The target was the uncharacterized lipoprotein SAOUHSC_00052 of Staphylococcus aureus.

Target sequence: CGIGKEAEVKKSFEKTLSMYPIKNLEDLYDKEGYRDDQFDKNDKGTWIINSEMVIQPNNEDMVAKGMVLYMNRNTKTTNGYYYVDVTKDEDEGKPHDNEKRYPVKMVDNKIIPTKEIKDEKIKKEIENFKFFVQYGDFKNLKNYKDGDISYNPEVPSYSAKYQLTNDDYNVKQLRKRYDIPTSKAPKLLLKGSGNLKGSSVGYKDIEFTFVEKKEENIYFSDSLDYKKSGDV

Starting minibinder sequence: MKEVKAEVVSKKRNVLDAKVALSGKVYNVNIRYDRGSIFVFVEKIEDGIVKVDYKNKRVIIEKKGERVIIDVERSKLK

Modelled complex:
């Protein structure tokens, strides 16, 4: 990838990541994502946001916990679910459906279960849940060194990979909020799809990888997507 | 058209990593399948085509008479 293409990829990530933080999630109802000419004129679109932490220490069960929200800009209503997915080590690589979902809605920037939850631990996890978009900060993105930039024009897709330090603001935020069992500084992988040019947000995924050994699967993912409301 | 098999190297919750050997070069393909959406991340494949078959949940990669089909849901870790 040439110097000009690397700069374009970095600029595309800077555009999206400059939204971080959005402290009040309902502010997303007022933010425009990418609209091609295929959107119905009256469809304002729907944001899909997701944050997920996956922890699988060496040869142990994999536990994934996260939340997804579907934020409909036409109605200014939001539904989604909190989920817990446990994959036992002996079941890895096999088809299974272990995901438990807890449906939620959002009212006045608060995420509220729509069904009674008896498990106090799950109830507190939902009450305390924050999406990375609410607290991440990428003002220092341009200071990350020696990123490995990739671009495929035919998909189109692009990525940037960086080695972070444990002094990084976002790393500190994640270690504060999650019981991450490893101490080595994580790698950051930024992924995107959609046109590099333009003023809009296409699909973006942010991954922090906290592994120290090959057999570990420890990572945090955050994604933003924007779709026609009928496609959601 | 010659069918080539992808080597699935890692399968996380919604992410599949595979190696694809096409015309003497190995490509690392990362596929995210999440809530009905499929996103493919791979370096540029010279004289190649990358297609996403959303209906059948497949990623199809073709280069110079060779074709790889990666079934996002049914592929297994090797």
């Amino acid at each position: 990838c040439g110097i000009g293409k690397e700069a374009e990829v970095k600029k595309s990530f800077e555009k999206t990541l400059s939204m971080y933080p959005i402290k009040n999630l309902e502010d997303l109802y007022d933010k425009e994502g990418y609209r091609d000419d295929q959107f119905d004129k009256n469809d304002k679109g729907t944001w899909i946001i997701n944050s997920e932490m996956v922890i699988q220490p060496n040869n142990e069960d994999m536990v994934a916990k996260g939340m997804v929200l579907y934020m409909n800009r036409n109605t200014k209503t939001t539904n989604g679910y909190y989920y817990v997915d446990v994959t036992k080590d002996e079941d890895e690589g096999k088809p299974h459906d272990n995901e438990k979902r807890y449906p939620v809605k959002m009212v006045d920037n608060k995420i509220i279960p729509t069904k009674e939850i008896k498990d106090e631990k799950i109830k507190k996890e939902i009450e305390n849940f924050k999406f990375f978009v609410q607290y991440g900060d990428f003002k220092n993105l341009k200071n990350y060194k020696d990123g490995d930039i990739s671009y495929n024009p035919e998909v189109p897709s692009y990525s940037a990979k960086y080695q972070l330090t444990n002094d990084d603001y976002n790393v500190k935020q994640l270690r504060k909020r999650y019981d991450i069992p490893t101490s080595k500084a994580p790698k950051l992988l930024l992924k995107g799809s959609g046109n590099l040019k333009g003023s809009s947000v296409g699909y973006k995924d942010i991954e922090f990888t906290f592994v120290e050994k090959k057999e570990e699967n420890i990572y945090f993912s955050d994604s933003l997507d924007y779709k026609k409301s009928g496609d959601v | 058209m010659k069918e080539v098999k992808a080597e699935v190297v890692s399968k996380k919750r919604n992410v599949l990593d595979a190696k694809v050997a096409l015309s003497g070069k190995v490509y690392n393909v990362n596929i995210r399948y999440d809530r009905g959406s499929i996103f493919v991340f791979v370096e540029k494949i010279e004289d190649g085509i990358v297609k996403v078959d959303y209906k059948n949940k497949r990623v199809i990669i073709e280069k110079k008479g060779e074709r790889v089909i990666i079934d996002v849901e049914r592929s297994k870790l090797k």

All structures and changes in binding were computational predictions, and none was checked by experiment.

## Step 1: Positions 40, 44 and 50

The binder substitutions were Val40 to Glu, Lys44 to Val and Val50 to Met. Val40 had made a backbone hydrogen bond with target Ser157, while Lys44 and Val50 lay against target Pro153 and Val155, respectively. Predicted affinity fell sharply, leaving the starting design as the current lead. No reliable binding mode emerged to explain the loss.

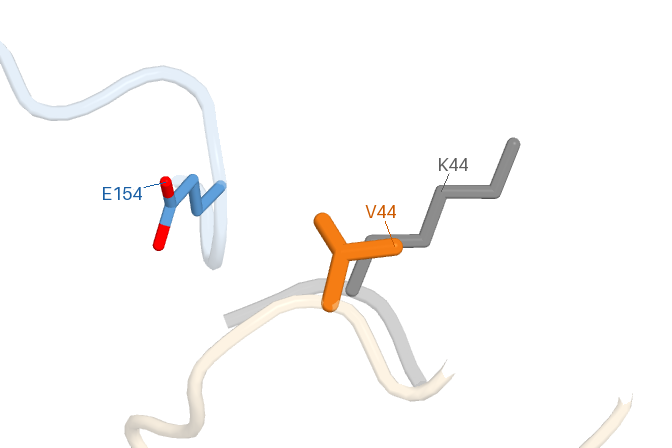
Lys44 to Val near target Glu154, with the old binder overlaid on the new pose (old side chain gray, new orange, target blue). The close-ups each come from a single predicted structure, whose polar contacts are dashed; some don't hold up in repeat predictions, and the text doesn't count them.

## Step 2: Positions 44 and 48

Lys44 to Tyr and Gly48 to Asp altered binder loop residues that rested on target Pro153 and grazed Glu154, respectively. The pair probably left the binder binding less tightly, and was dropped. Tyr44 kept the proline contact, but Asp48 placed a negative charge near target Glu154, and binder Lys12 lost its salt bridge to target Glu207. Either effect may have contributed.

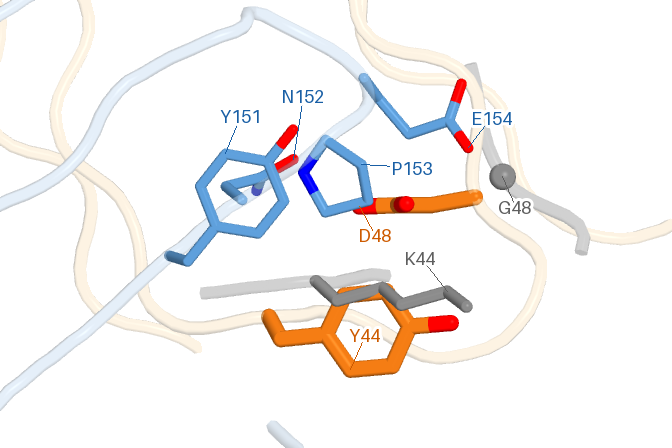
Lys44 to Tyr and Gly48 to Asp, with target Pro153 and Glu154.

## Step 3: Positions 34 and 40

Asp34 to Ser, at a residue brushing target Asn50, accompanied Val40 to Met, at the backbone link to target Ser157. The computed outcome was roughly flat, and the current lead stood. In a shifted pose, Ser34 hydrogen-bonded to target Tyr203 and Asp205 while Met40 had no stable partner, so gains and losses perhaps cancelled.

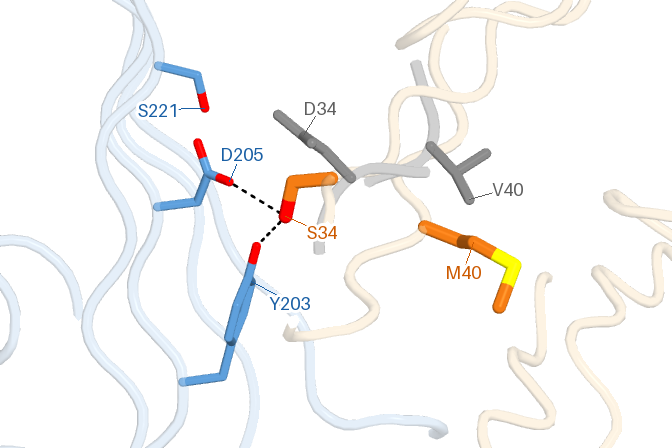
Asp34 to Ser and Val40 to Met, with target Tyr203 and Asp205 and the old binder overlaid on the new pose.

## Step 4: Positions 30 and 34

Asp34 to Ser returned alongside Asn30 to Asp, which replaced a hydrogen-bonding partner of target Lys191. This variant was predicted to bind more tightly and became the current lead. Asp30 only grazed that lysine and Ser34 made no lasting contact, but binder Arg32 gained a salt bridge to target Glu207. Moving a negative charge toward the lysine plausibly helped, although neither substitution was tested alone.

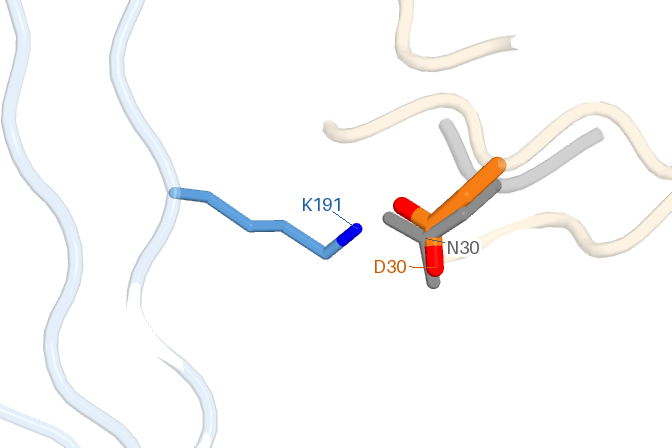
Asn30 to Asp beside target Lys191.

## Step 5: Positions 12, 34 and 35

This step combined Lys12 to Arg, Ser34 to Pro and Arg35 to His. Lys12 had engaged target Glu207 and Tyr219, and Arg35 had leaned on target Asn50 and Val68. Predicted affinity about matched that of the current lead, which was retained. Arg12 added a hydrogen bond to target Tyr219, His35 reached target Ile48, and Pro34 skimmed target Tyr203. Contacts lost by binder Arg13 may have offset these gains.

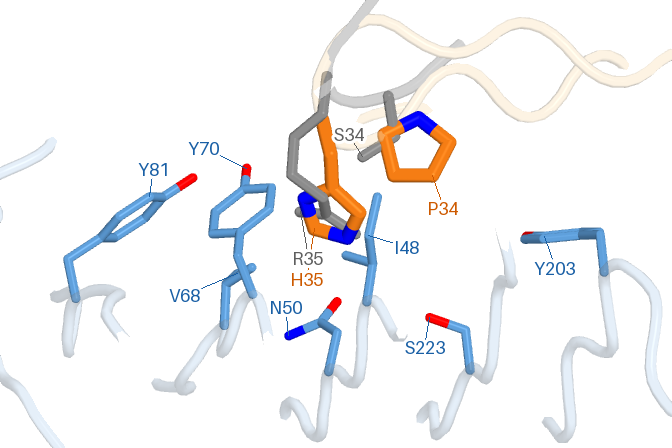
Arg35 to His and Ser34 to Pro, with target Ile48, Asn50, Val68 and Tyr203.

## Step 6: Positions 32 and 40

Arg32 to Trp was paired with Val40 to Met. Arg32 had formed salt bridges with target Asp205 and Glu207. The substitutions probably left binding much weaker, and were discarded. The pose moved, and Trp32 only brushed target Lys191 and Glu207, whereas Met40 kept its backbone bond. Since methionine had been tolerated in step 3, the lost charge pairing seemed the likelier cause.

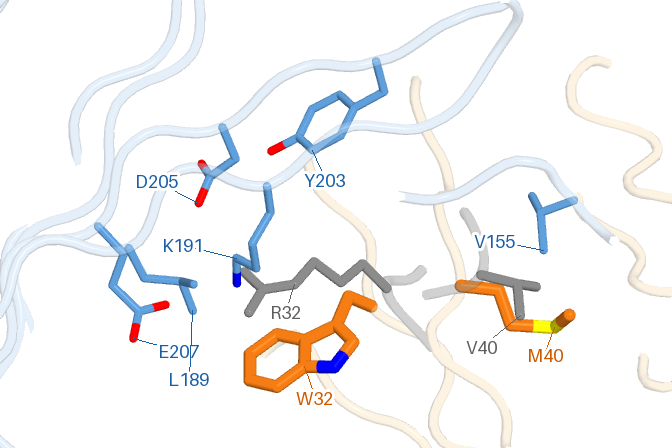
Arg32 to Trp and Val40 to Met, with target Val155, Lys191, Asp205 and Glu207.

## Step 7: Positions 35 and 40

Arg35 to Asn shortened the side chain lying on target Asn50 and Val68, and Val40 to Gln altered the partner of target Ser157. The computed outcome was strongly negative, and neither was kept. The variant could not be placed reliably on the target, so contacts offered no explanation.

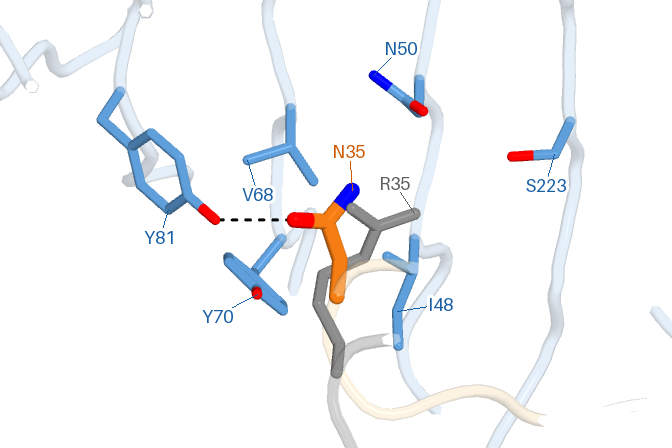
Arg35 to Asn, with target Ile48, Asn50 and Val68.

## Step 8: Positions 12, 35 and 39

Lys12 to Arg and Arg35 to His reappeared, now with Phe39 to Tyr. Phe39 had rested against target Tyr203. The variant was expected to bind more tightly than the current lead, and replaced it.

Arg12 preserved the salt bridge to target Glu207. His35 settled against target Ile48, Val68 and Tyr70, hydrogen-bonding to the last. Tyr39 kept the aromatic contact, reached target Ser193 and hydrogen-bonded to target Asp225, as did binder Ser34. Rings with polar groups appeared to suit this mixed surface. The contrast with step 5 could reflect gaining Tyr39, keeping Ser34, or both.

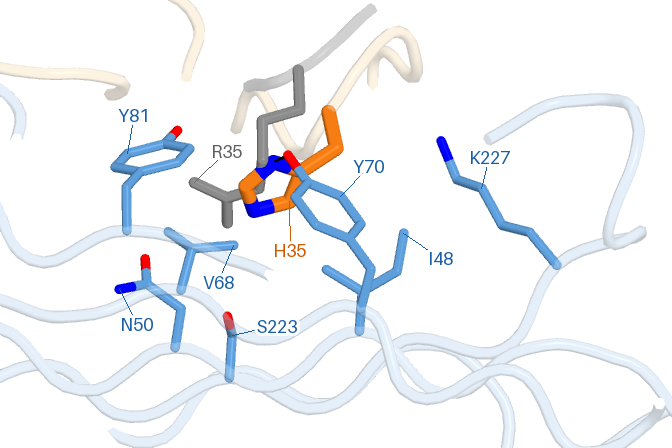
Arg35 to His, with target Ile48, Val68, Tyr70 and Lys227.

## Step 9: Positions 32 and 39

Arg32 to Lys changed the partner of target Asp205 and Glu207, and Tyr39 to Asn removed the ring spanning target Ser193, Tyr203 and Asp225. Predicted affinity dropped steeply, and the current lead stayed. Lys32 kept the salt bridges, but Asn39 no longer reached target Asp225, and binder Arg12 lost its hold on target Glu207 and Tyr219. Side-chain shape and reach apparently mattered beyond charge and polarity.

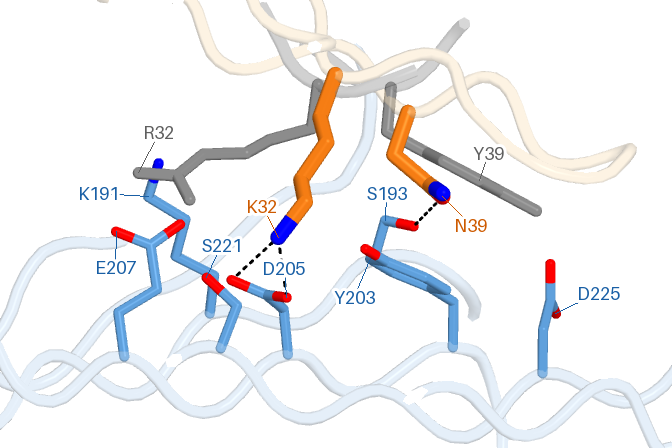
Arg32 to Lys and Tyr39 to Asn, with target Tyr203, Asp205, Glu207 and Asp225.

## Step 10: Positions 13 and 44

Arg13 to Phe came with Lys44 to Thr, beside target Pro153. Arg13 had formed salt bridges with target Glu52, Asp85 and Glu99. The pair probably left the binder holding far less tightly, and was set aside. Thr44 retained the proline contact, and Phe13 occupied much the same site as the arginine. Covering an acidic cluster with an uncharged ring was the likely penalty.

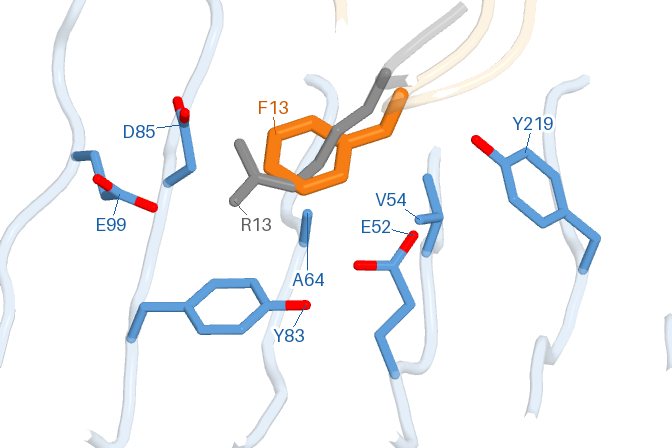
Arg13 to Phe among target Glu52, Tyr83, Asp85 and Glu99.

## Step 11: Positions 30 and 39

Asp30 to Glu lengthened a residue by now salt-bridged to target Lys191, while Tyr39 to Val shrank the one on target Tyr203. Against the current lead, the computed outcome was negative, and both were dropped. In a shifted pose Glu30 kept the bridge, but Val39 lost target Ser193 and Asp225, suggesting that the missing tyrosine mattered more.

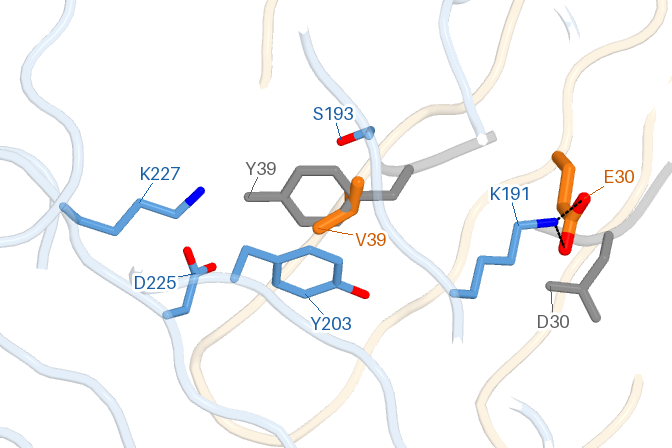
Tyr39 to Val and Asp30 to Glu, with target Lys191, Tyr203 and Asp225.

## Step 12: Positions 44 and 45

Lys44 to Glu and Ile45 to Leu changed loop residues that lay on target Pro153 and skimmed Asn152, respectively. This variant was modelled as binding more tightly and became the current lead. Glu44 stayed on the proline, Leu45 lay against target Glu154, and both Leu45 and binder Glu46 made backbone hydrogen bonds with that glutamate. A better-seated loop presumably outweighed any repulsion between Glu44 and target Glu154.

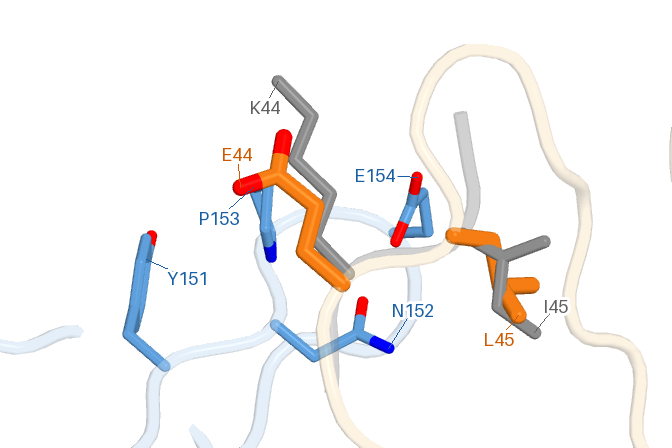
Lys44 to Glu and Ile45 to Leu, with target Asn152, Pro153 and Glu154.

## Step 13: Positions 41, 45 and 76

The substitutions were Phe41 to Met, Leu45 to Arg and Lys76 to Trp. Phe41 had covered target Ser157, Lys191, Gly192 and Tyr203, Leu45 had held target Glu154, and Lys76 had no regular partner. Predicted affinity decreased greatly, and none was adopted. Met41 lost target Tyr203, Arg45 left target Glu154, and Trp76 stayed unengaged. Binder Val42 and Glu43 switched their backbone bonds from target Asn152 to Ser150, suggesting that the loop had slipped out of register.

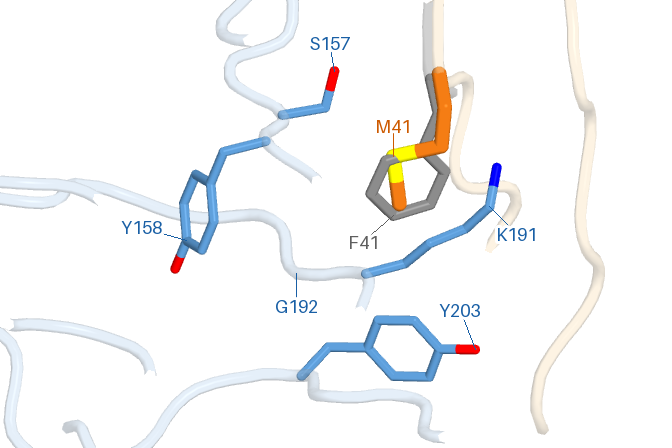
Phe41 to Met, with target Ser157, Lys191, Gly192 and Tyr203.

## Step 14: Positions 39 and 41

Tyr39 to Leu and Phe41 to Trp replaced the binder rings meeting target Tyr203. Together they probably made binding far weaker, so the current lead remained. Leu39 lacked the bond to target Asp225, Trp41 turned toward target Tyr158 and Ser159, and binder Arg12 lost its bridge to target Glu207 as the pose moved. The missing hydroxyl, the bulkier ring or both may have displaced the binder.

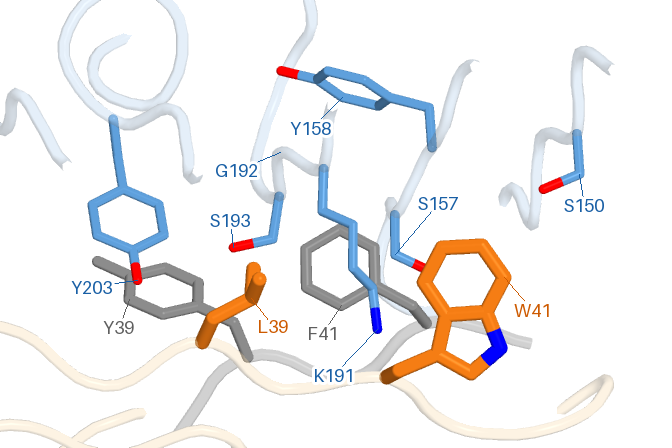
Phe41 to Trp and Tyr39 to Leu, with target Ser157, Tyr158, Lys191 and Tyr203.

## Step 15: Positions 40 and 78

Val40 to Asn, at the link to target Ser157, joined Lys78 to Asp, at a residue grazing target Arg101. The computed outcome was strongly negative, and neither was carried forward. Asn40 kept the backbone bond, Asp78 had no persistent contact, and the pose shifted. Direct contacts explained little, though asparagine's weak preference for strands may have contributed.

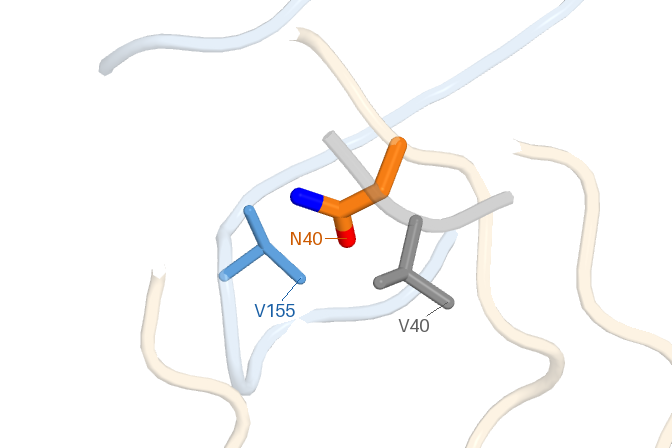
Val40 to Asn near target Val155.

## The resulting design

The best design came from step 12 and was predicted to bind far better than the starting one. It carried Lys12 to Arg, Asn30 to Asp, Asp34 to Ser, Arg35 to His, Phe39 to Tyr, Lys44 to Glu and Ile45 to Leu.

Final sequence: MKEVKAEVVSKRRNVLDAKVALSGKVYNVDIRYSHGSIYVFVEELEDGIVKVDYKNKRVIIEKKGERVIIDVERSKLK

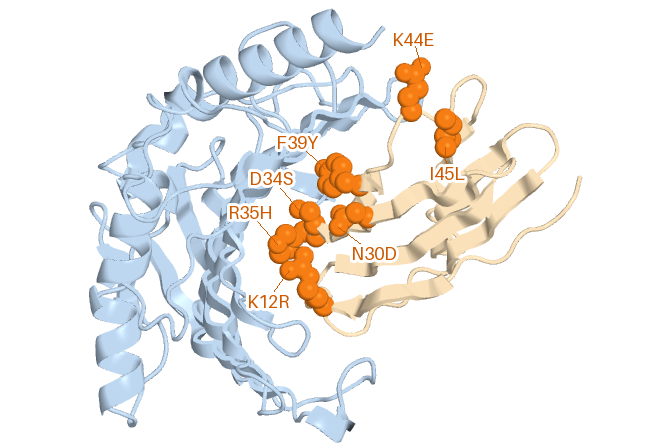
The final complex, with the target pale blue, the binder pale orange and the substituted side chains as orange spheres.

The predictions favored complementary charges: binder Arg13 at target Glu52, Asp85 and Glu99, Arg32 at target Asp205 and Glu207, a basic residue at 12 for target Glu207, and Asp30 at target Lys191. They also favored well-fitted rings, with Phe41 and Tyr39 around target Tyr203 and His35 against target Ile48, Val68 and Tyr70. The binder hydroxyls of Tyr39 and Ser34 suited target Asp225. Backbone bonds from binder positions 40, 42, 43, 45 and 46 to target Ser157, Asn152 and Glu154 secured the modelled strand and loop.

The predictions disfavored variants with aromatic residues replacing the binder arginines at 13 or 32, smaller side chains at 39, polar ones at 40, or Met or Trp at 41. Because substitutions always came in groups, each of these preferences remained an inference.